Antibody Fv designs against a putative iron-only hydrogenase system regulator

The target is a putative iron-only hydrogenase system regulator from Bacillota.

Target sequence: MENKIAILSIVVNQKTAENIDQLNSLLHDYQDMIVGRMGIPYRERKVSLIAVIVDGLEDDINSLSGKLGMVPNVTVKTSYANTKDDR

Starting Fv: VH: QVQLQQSGPGLVKPSQTLSLTCGISGDSVSNSESRWNWLRQSPSRGLEWLGRTRYYSYFKNDYAVSMKSRITINPDTSRNQFSLQLNSVTPEDTAVYYCARLGWNEVFQSLIGMDVWGRGTLVTVSS VL: QSVLTQPPSASGTPGQRVTISCSGSSSSGFIGRVNWYQQVPGKPPKLLIYYNNERPSGVSDRFSGSKSGTSASLAISGLQSEDEADYYCEAWFSSLRARVFGGGTKLTVL

Co-folded model of the target and the binder:
Amino acid sequence: MENKIAILSIVVNQKTAENIDQLNSLLHDYQDMIVGRMGIPYRERKVSLIAVIVDGLEDDINSLSGKLGMVPNVTVKTSYANTKDDR
Amino acid sequence: QVQLQQSGPGLVKPSQTLSLTCGISGDSVSNSESRWNWLRQSPSRGLEWLGRTRYYSYFKNDYAVSMKSRITINPDTSRNQFSLQLNSVTPEDTAVYYCARLGWNEVFQSLIGMDVWGRGTLVTVSS
Amino acid sequence: QSVLTQPPSASGTPGQRVTISCSGSSSSGFIGRVNWYQQVPGKPPKLLIYYNNERPSGVSDRFSGSKSGTSASLAISGLQSEDEADYYCEAWFSSLRARVFGGGTKLTVL
Repeated sequence: MENKIAILSIVVNQKTAENIDQLNSLLHDYQDMIVGRMGIPYRERKVSLIAVIVDGLEDDINSLSGKLGMVPNVTVKTSYANTKDDR
Repeated sequence: QVQLQQSGPGLVKPSQTLSLTCGISGDSVSNSESRWNWLRQSPSRGLEWLGRTRYYSYFKNDYAVSMKSRITINPDTSRNQFSLQLNSVTPEDTAVYYCARLGWNEVFQSLIGMDVWGRGTLVTVSS
Repeated sequence: QSVLTQPPSASGTPGQRVTISCSGSSSSGFIGRVNWYQQVPGKPPKLLIYYNNERPSGVSDRFSGSKSGTSASLAISGLQSEDEADYYCEAWFSSLRARVFGGGTKLTVL
């Protein structure tokens, strides 16, 4: 019922046009709860690393995380933030 | 510099369809970083968000639940505009209608607020 | 629907500091990013504050915003006659999947 703050840590282990489009489409669909995002291609290990900061309902955060994790060659970890307003 | 130009009739009869158009200059209706919104304002209900169109690979629309059965928003890339259709209007739909862009912050790569507004169109629903 | 509550009016004299409150409830999902708009009579709203406390380019530093819990505030310091306007708070409500505006506050400069 109440909003949570989290960081989604996203690793893209093999870029394709299809999985990047799926990933970006999902982020676009949830953009109202996205506070910020950053991504770096890390060519030495052949991955792309993306961090997305969200402020939204826990169910919506978990839904985005789950959907991203279903994208081929994409892994996601969710780290919920402890804040002074987080009860 | 982004500007929004509204057009459409100011008088609509009950049970008919309200139609308004918002032209965009300085940005694109297919800019995936922007959201293109319709709102209205009346003394009894204040400011109301009606819905928006947004683009990533194709257009998707989001509508306020209260409006969902009557509203359609249509983007038009060739004319760089988006329109509002509200079906089966009643006098309670009398309001000033606005189009607005929900803007983007490049540093945070996230949405901000409605940073560009049309001038507004008073639409009166009356016999 | 009063998911965001603002006082209907506020007043002050030139040079004073005035605050306008915007209250939500935790059960409605009032989140930590509140926008504020100024509306001069006969004009569309103008974005004044976003992200609770950020000012767009061209907005005077006399305007500031803050948020604590389910309450947000707009502060206007050094009040001037041209600050007389309606002020609206706005936020995205995940539970409603909508952007919602407060009822507005009419500020009178005495």

Nothing here has been assayed, so every structure and every effect on binding is a model's prediction.

Step 1 puts phenylalanine in place of H:Tyr56 (H: and L: mark the binder's heavy and light chains, target residues have no prefix, and each chain is numbered sequentially). This CDR-H2 tyrosine lies against Asn24, Ser25 and His28 on a target helix and hydrogen-bonds to Asn24. With the swap, the binder is predicted to bind worse, so the starting Fv remains the parent sequence, the best design so far. Phenylalanine keeps the packing but loses the hydrogen bond, suggesting that the hydroxyl matters.

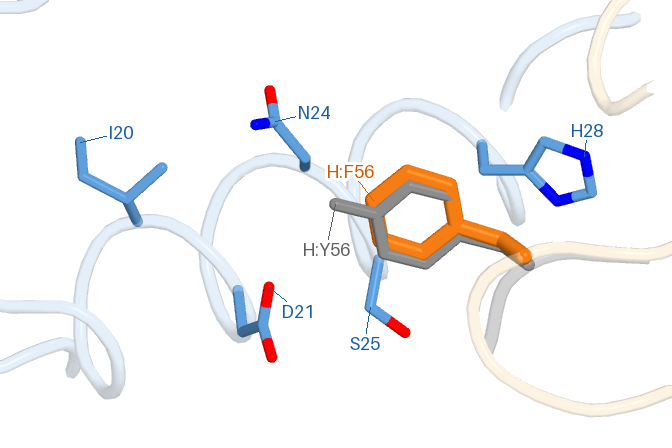
Phenylalanine in place of H:Tyr56, with the old side chain gray, the new one orange, and target residues including Asn24, Ser25 and His28 blue. In every panel, a dashed line is a polar contact in that particular model; a bond that most other predictions lack is treated as absent in the text.

Step 2 combines asparagine in place of H:Tyr55, glycine in place of H:Tyr56, tyrosine in place of H:Trp104 and alanine in place of L:Ser26. Alongside the helix contacts of H:Tyr56, the H:Tyr55 backbone bonds to His28, H:Trp104 rests on Gln31, and L:Ser26 grazes Met1 and Glu2. Should these swaps be made, recognition is expected to deteriorate, and they are dropped. Glycine leaves the helix, the other new residues only skim the target, and H:Lys60 loses its salt bridge to Asp29. Lost aromatic packing may contribute, though no swap is isolated.

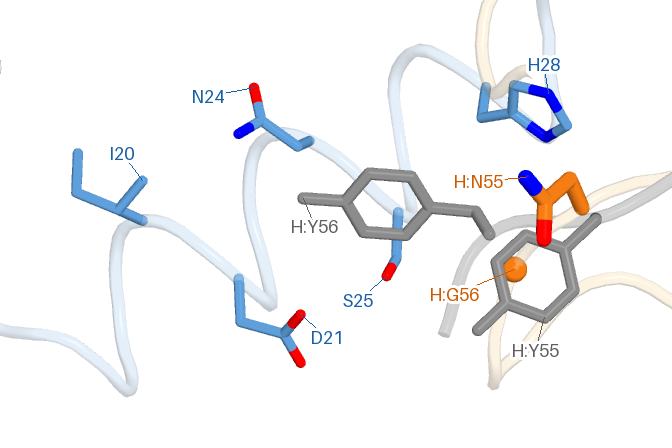
Glycine in place of H:Tyr56 and asparagine in place of H:Tyr55, with Asn24, Ser25 and His28.

Step 3 tries leucine in place of H:Tyr56, the ring covering Asn24, Ser25 and His28. The modelled interaction is weaker than that of the parent sequence, so tyrosine stays. Leucine reaches Asn24 and His28 but gives up Ser25 and the hydrogen bond, so hydrophobic bulk alone seems insufficient.

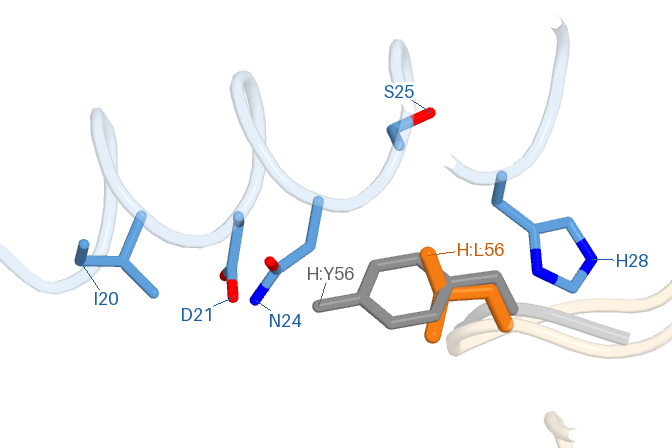
Leucine in place of H:Tyr56, with Asn24, Ser25 and His28.

Step 4 puts threonine in place of L:Ser26, which brushes Met1 and Glu2 from CDR-L1. Predicted binding is about the same, and the swap is not kept. Threonine makes no lasting contact, consistent with a peripheral position.

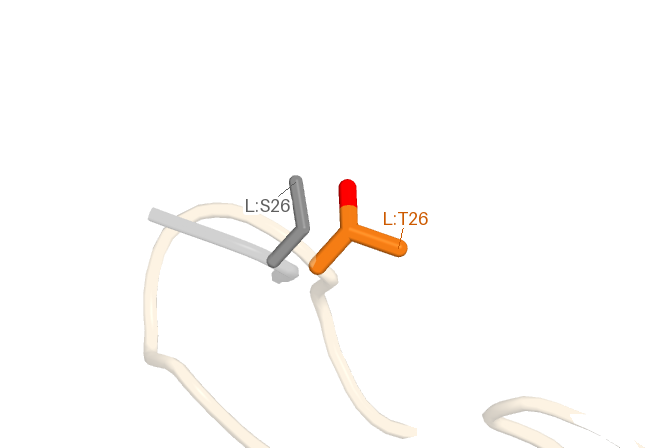
Threonine in place of L:Ser26, with no target residue near enough to draw.

Step 5 puts asparagine in place of L:Arg33, a CDR-L1 residue that bonds to the Ile34 backbone and lies against Val35. Recognition is predicted to deteriorate sharply, and arginine stays. The variant cannot be placed reliably on the target. Asparagine is probably too short to reach that backbone.

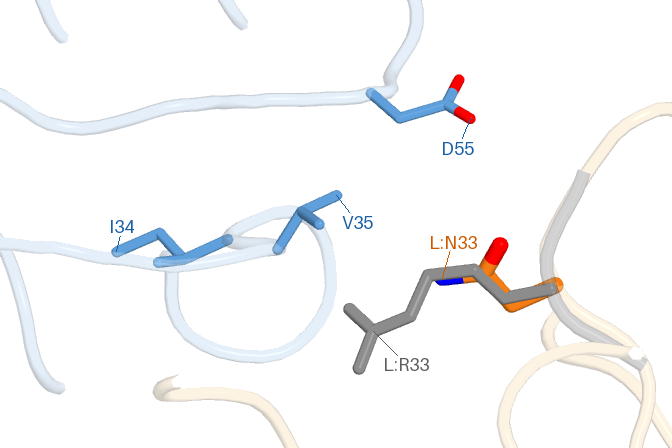
Asparagine in place of L:Arg33, overlaid on the parent's pose, with Ile34, Val35 and Asp55.

Step 6 tries histidine in place of L:Trp92, which sits against Asp32 from CDR-L3. The computed interaction roughly matches that of the parent sequence, which is retained. Histidine also covers Asp32, so a smaller ring appears adequate.

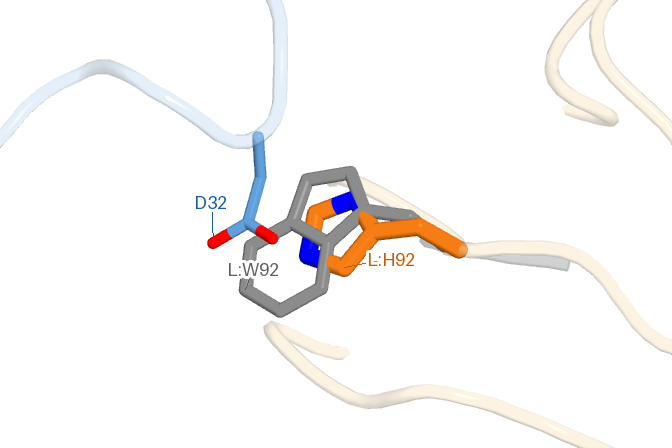
Histidine in place of L:Trp92, with Asp32.

Step 7 puts serine in place of L:Ile31, a CDR-L1 residue resting on Asn3. The binder is predicted to bind better and becomes the parent sequence. Serine only grazes Asn3 and Asp55, so its contacts do not explain the gain. A small polar side chain may simply suit these polar neighbors.

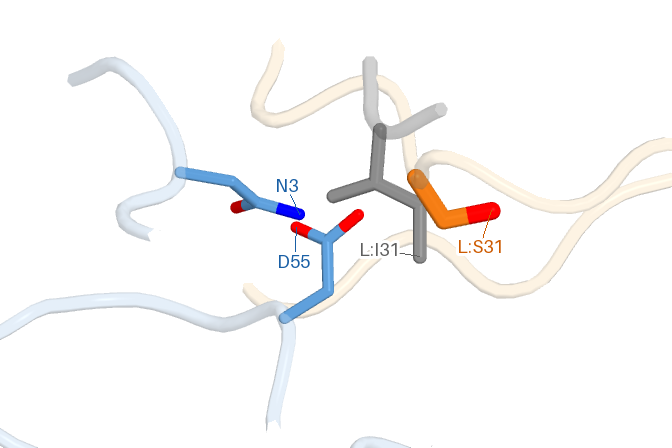
Serine in place of L:Ile31, with Asn3 and Asp55.

Step 8 combines serine in place of H:Arg35, lysine in place of H:Arg54, glycine in place of L:Ser27 and tyrosine in place of L:Arg97. H:Arg35 hydrogen-bonds to His28 and Gln31, H:Arg54 and L:Arg97 form salt bridges with Asp29 and Asp60 respectively, and L:Ser27 brushes Met1. Recognition is expected to deteriorate greatly, and none is kept. Glycine gains a backbone bond to Met1, but both salt bridges vanish, serine makes no stable contact, and H:Trp104 slips off Gln31. These losses plausibly add up.

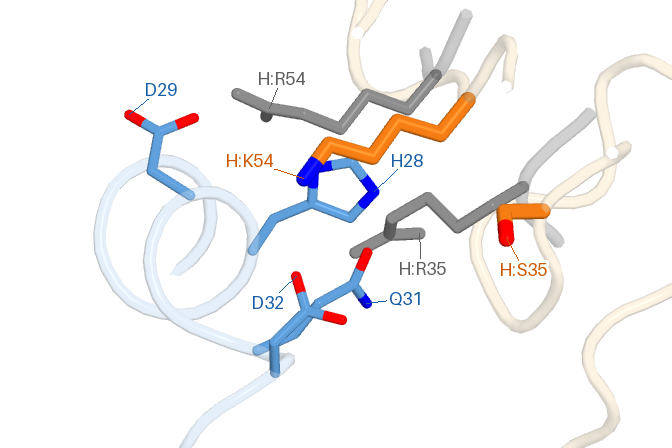
Lysine in place of H:Arg54 and serine in place of H:Arg35, with His28, Asp29, Gln31 and Asp32.

Step 9 puts aspartate in place of L:Gly29, whose backbone in CDR-L1 bonds to that of Met1. The predicted interaction is about as strong as before, and glycine stays. Aspartate trades the bond for glancing contacts with Met1, Asn3 and Leu57, suggesting that it is dispensable.

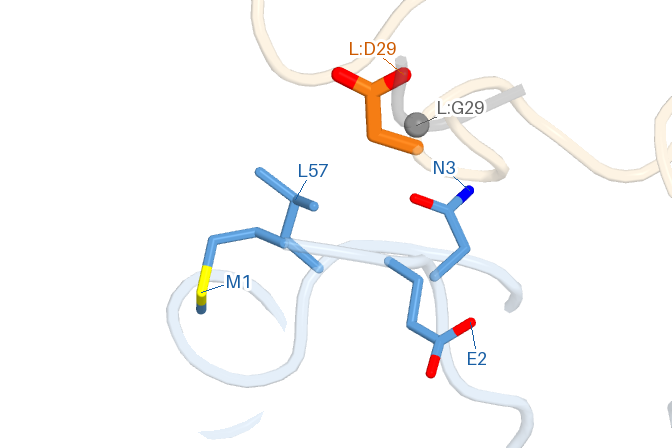
Aspartate in place of L:Gly29, with Met1, Asn3 and Leu57.

Step 10 tries phenylalanine in place of H:Arg35, which lies against His28 from CDR-H1 and hydrogen-bonds to His28 and Gln31. With this swap the binder is predicted to bind better, and it is carried forward. The ring packs against both residues without any hydrogen bond. It may cover this patch while avoiding the cost of burying a charge.

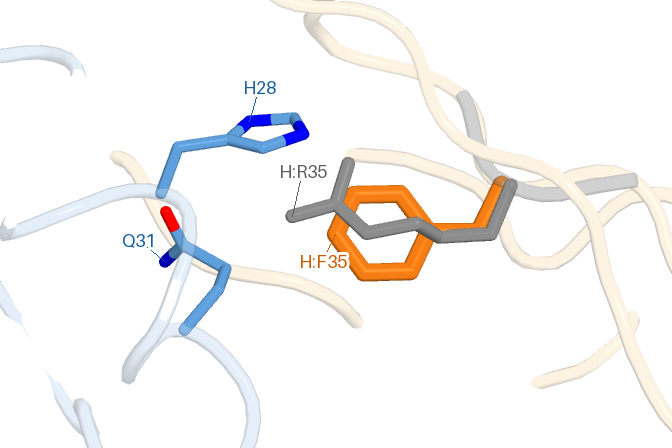
Phenylalanine in place of H:Arg35, with His28 and Gln31.

Step 11 puts asparagine in place of H:Arg54, the CDR-H2 residue that rests on His28 and pairs with Asp29. Should this swap be made, modelled recognition falls steeply, so it is discarded. No dependable bound arrangement emerges. A short neutral amide presumably replaces neither the reach nor the charge of arginine.

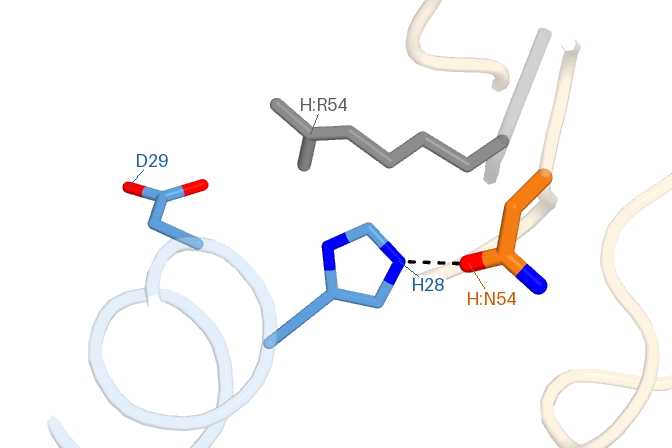
Asparagine in place of H:Arg54, with His28 and Asp29.

Step 12 combines threonine in place of H:Ser30, leucine in place of H:Ser57, glycine in place of H:Tyr58 and aspartate in place of L:Asn53. Only H:Ser57, in CDR-H2, has a consistent contact, a hydrogen bond to Asp21. Carrying all four, the binder forms a stronger predicted interaction and becomes the parent sequence. Leucine packs against Asp21, the other three stay clear of the target, and H:Tyr56 recovers its bond to Asn24, which had lapsed. CDR-H2 may sit better on the helix, but no single swap can be credited.

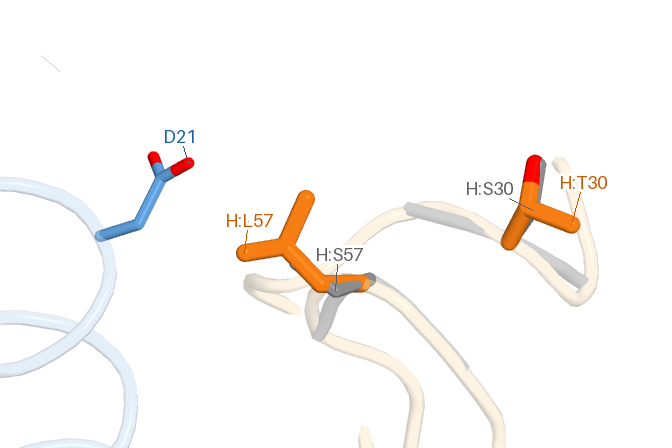
Leucine in place of H:Ser57 and threonine in place of H:Ser30, with Asp21.

Step 13 combines isoleucine in place of H:Leu57, aspartate in place of L:Gly29, glycine in place of L:Phe30 and glutamate in place of L:Tyr51. The old residues respectively cover Asp21, bond to Met1, graze Asn3 and graze Val35. The binder is predicted to bind far worse, and the set is dropped. Its placement is too uncertain for contacts to explain why. The aspartate alone is tolerated in step 9, which points to the other swaps or the combination.

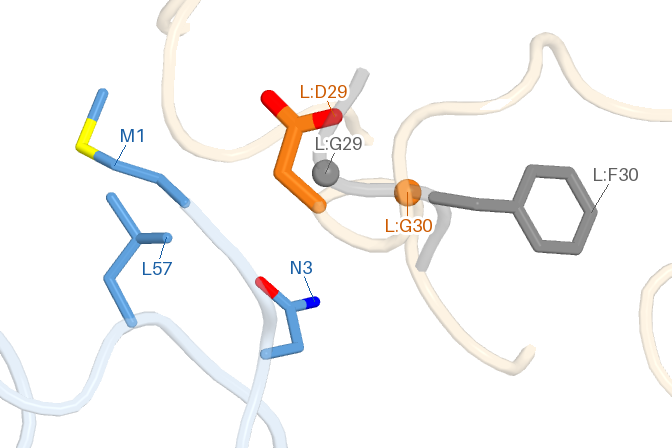
Aspartate in place of L:Gly29 and glycine in place of L:Phe30, with Met1, Asn3 and Leu57.

Step 14 puts asparagine in place of L:Ser28, which skims Met1 from CDR-L1. Recognition is expected to continue essentially unaltered, and serine stays. Asparagine skims Met1 too, and L:Ser27 gains a backbone bond there, apparently worth little.

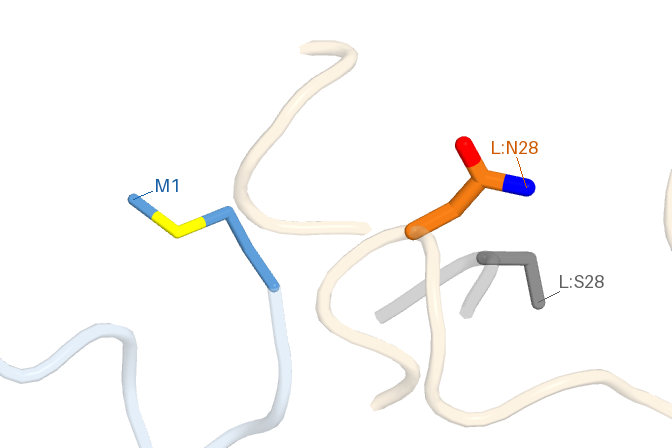
Asparagine in place of L:Ser28, with Met1.

Step 15 tries serine in place of H:Arg54, the partner of His28 and Asp29. The computed interaction is weaker than that of the parent sequence, which stands. Serine hydrogen-bonds to His28, but this seems not to repay the lost packing and salt bridge.

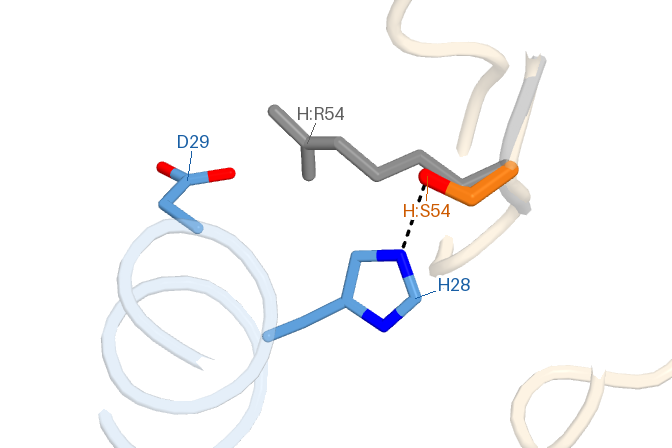
Serine in place of H:Arg54, with His28 and Asp29.

Step 16 puts leucine in place of H:Val107, a CDR-H3 residue without a persistent target contact. Predicted binding is about the same, and valine stays. Leucine does not engage the target either, which probably accounts for the result.

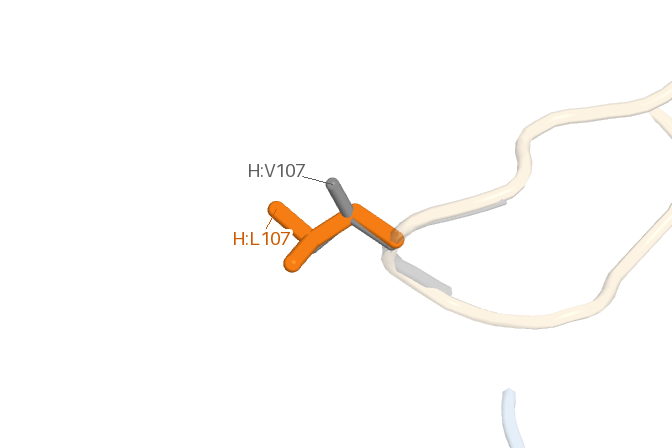
Leucine in place of H:Val107, with no target residue near enough to draw.

Step 17 puts methionine in place of H:Trp104, which rests on Gln31 from CDR-H3. Modelled recognition is largely unchanged, and the swap is not adopted. Methionine keeps that packing, while new contacts appear elsewhere with Gln31, Asp32 and Asn3. The position seems to accept another large nonpolar side chain.

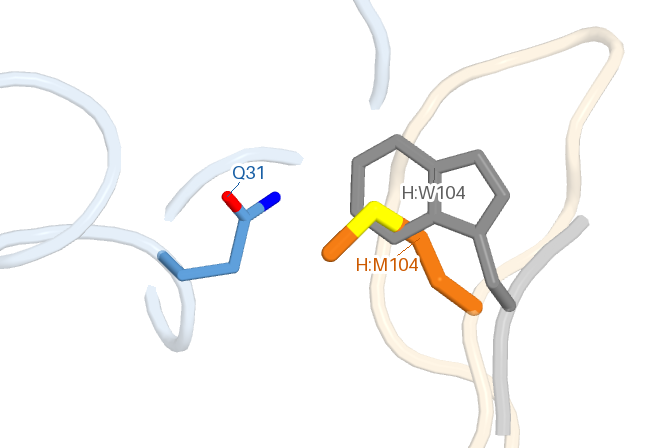
Methionine in place of H:Trp104, with Gln31.

Step 18 combines isoleucine in place of H:Ser32, lysine in place of H:Phe35, and asparagine in place of both H:Arg54 and H:Tyr55. All four touch His28, the serine and tyrosine only lightly, while H:Phe35 also covers Gln31 and H:Arg54 pairs with Asp29. The predicted interaction is far weaker than that of the parent sequence, which is retained. No reliable complex is obtained. Judging from step 11, the swap at H:Arg54 could be enough to cause this.

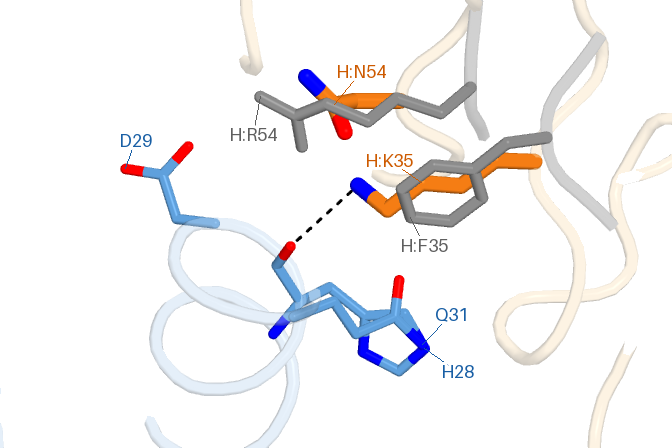
Lysine in place of H:Phe35 and asparagine in place of H:Arg54, with His28, Asp29 and Gln31.

The best design carries the swaps of steps 7, 10 and 12. Its interface is modelled with confidence, and it is predicted to bind far better than the starting Fv.

Final Fv: VH: QVQLQQSGPGLVKPSQTLSLTCGISGDSVTNSESFWNWLRQSPSRGLEWLGRTRYYLGFKNDYAVSMKSRITINPDTSRNQFSLQLNSVTPEDTAVYYCARLGWNEVFQSLIGMDVWGRGTLVTVSS VL: QSVLTQPPSASGTPGQRVTISCSGSSSSGFSGRVNWYQQVPGKPPKLLIYYNDERPSGVSDRFSGSKSGTSASLAISGLQSEDEADYYCEAWFSSLRARVFGGGTKLTVL

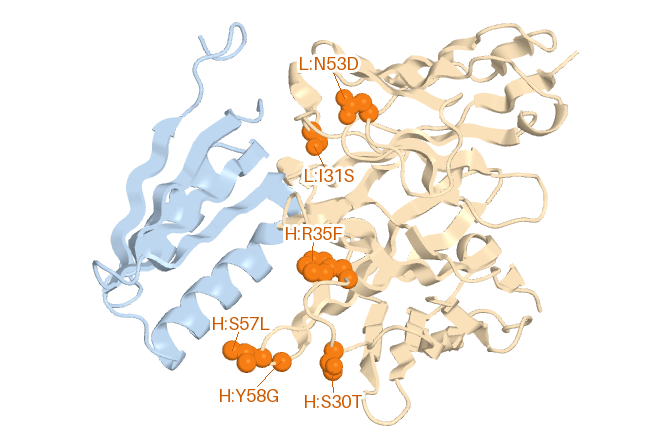
The final complex, with the target pale blue, the binder pale orange, and side chains that differ from the start as orange spheres.

The predictions favor close packing along the target surface from Asp21 to Asp32: phenylalanine at H:35 over His28 and Gln31, tyrosine with its hydroxyl at H:56, and tryptophan or methionine at H:104. Leucine at H:57 is supported only as part of a group. In the light chain they favor serine over isoleucine at L:31 and a long arginine at L:33 to reach the target backbone, with tryptophan or histidine at L:92.

The favored design also meets the target's aspartates with positive charges: H:Arg54 and H:Lys60 at Asp29, H:Arg52 and L:Arg99 at Asp32, and L:Arg97 at Asp60. Of these, only H:Arg54 is varied alone, and the CDR-H3 hydrogen bonds to the backbone of Val35 and Arg37 remain untested. The predictions argue against short neutral residues at H:54 or L:33 and against replacing H:Tyr56, while single swaps near Met1 offer little.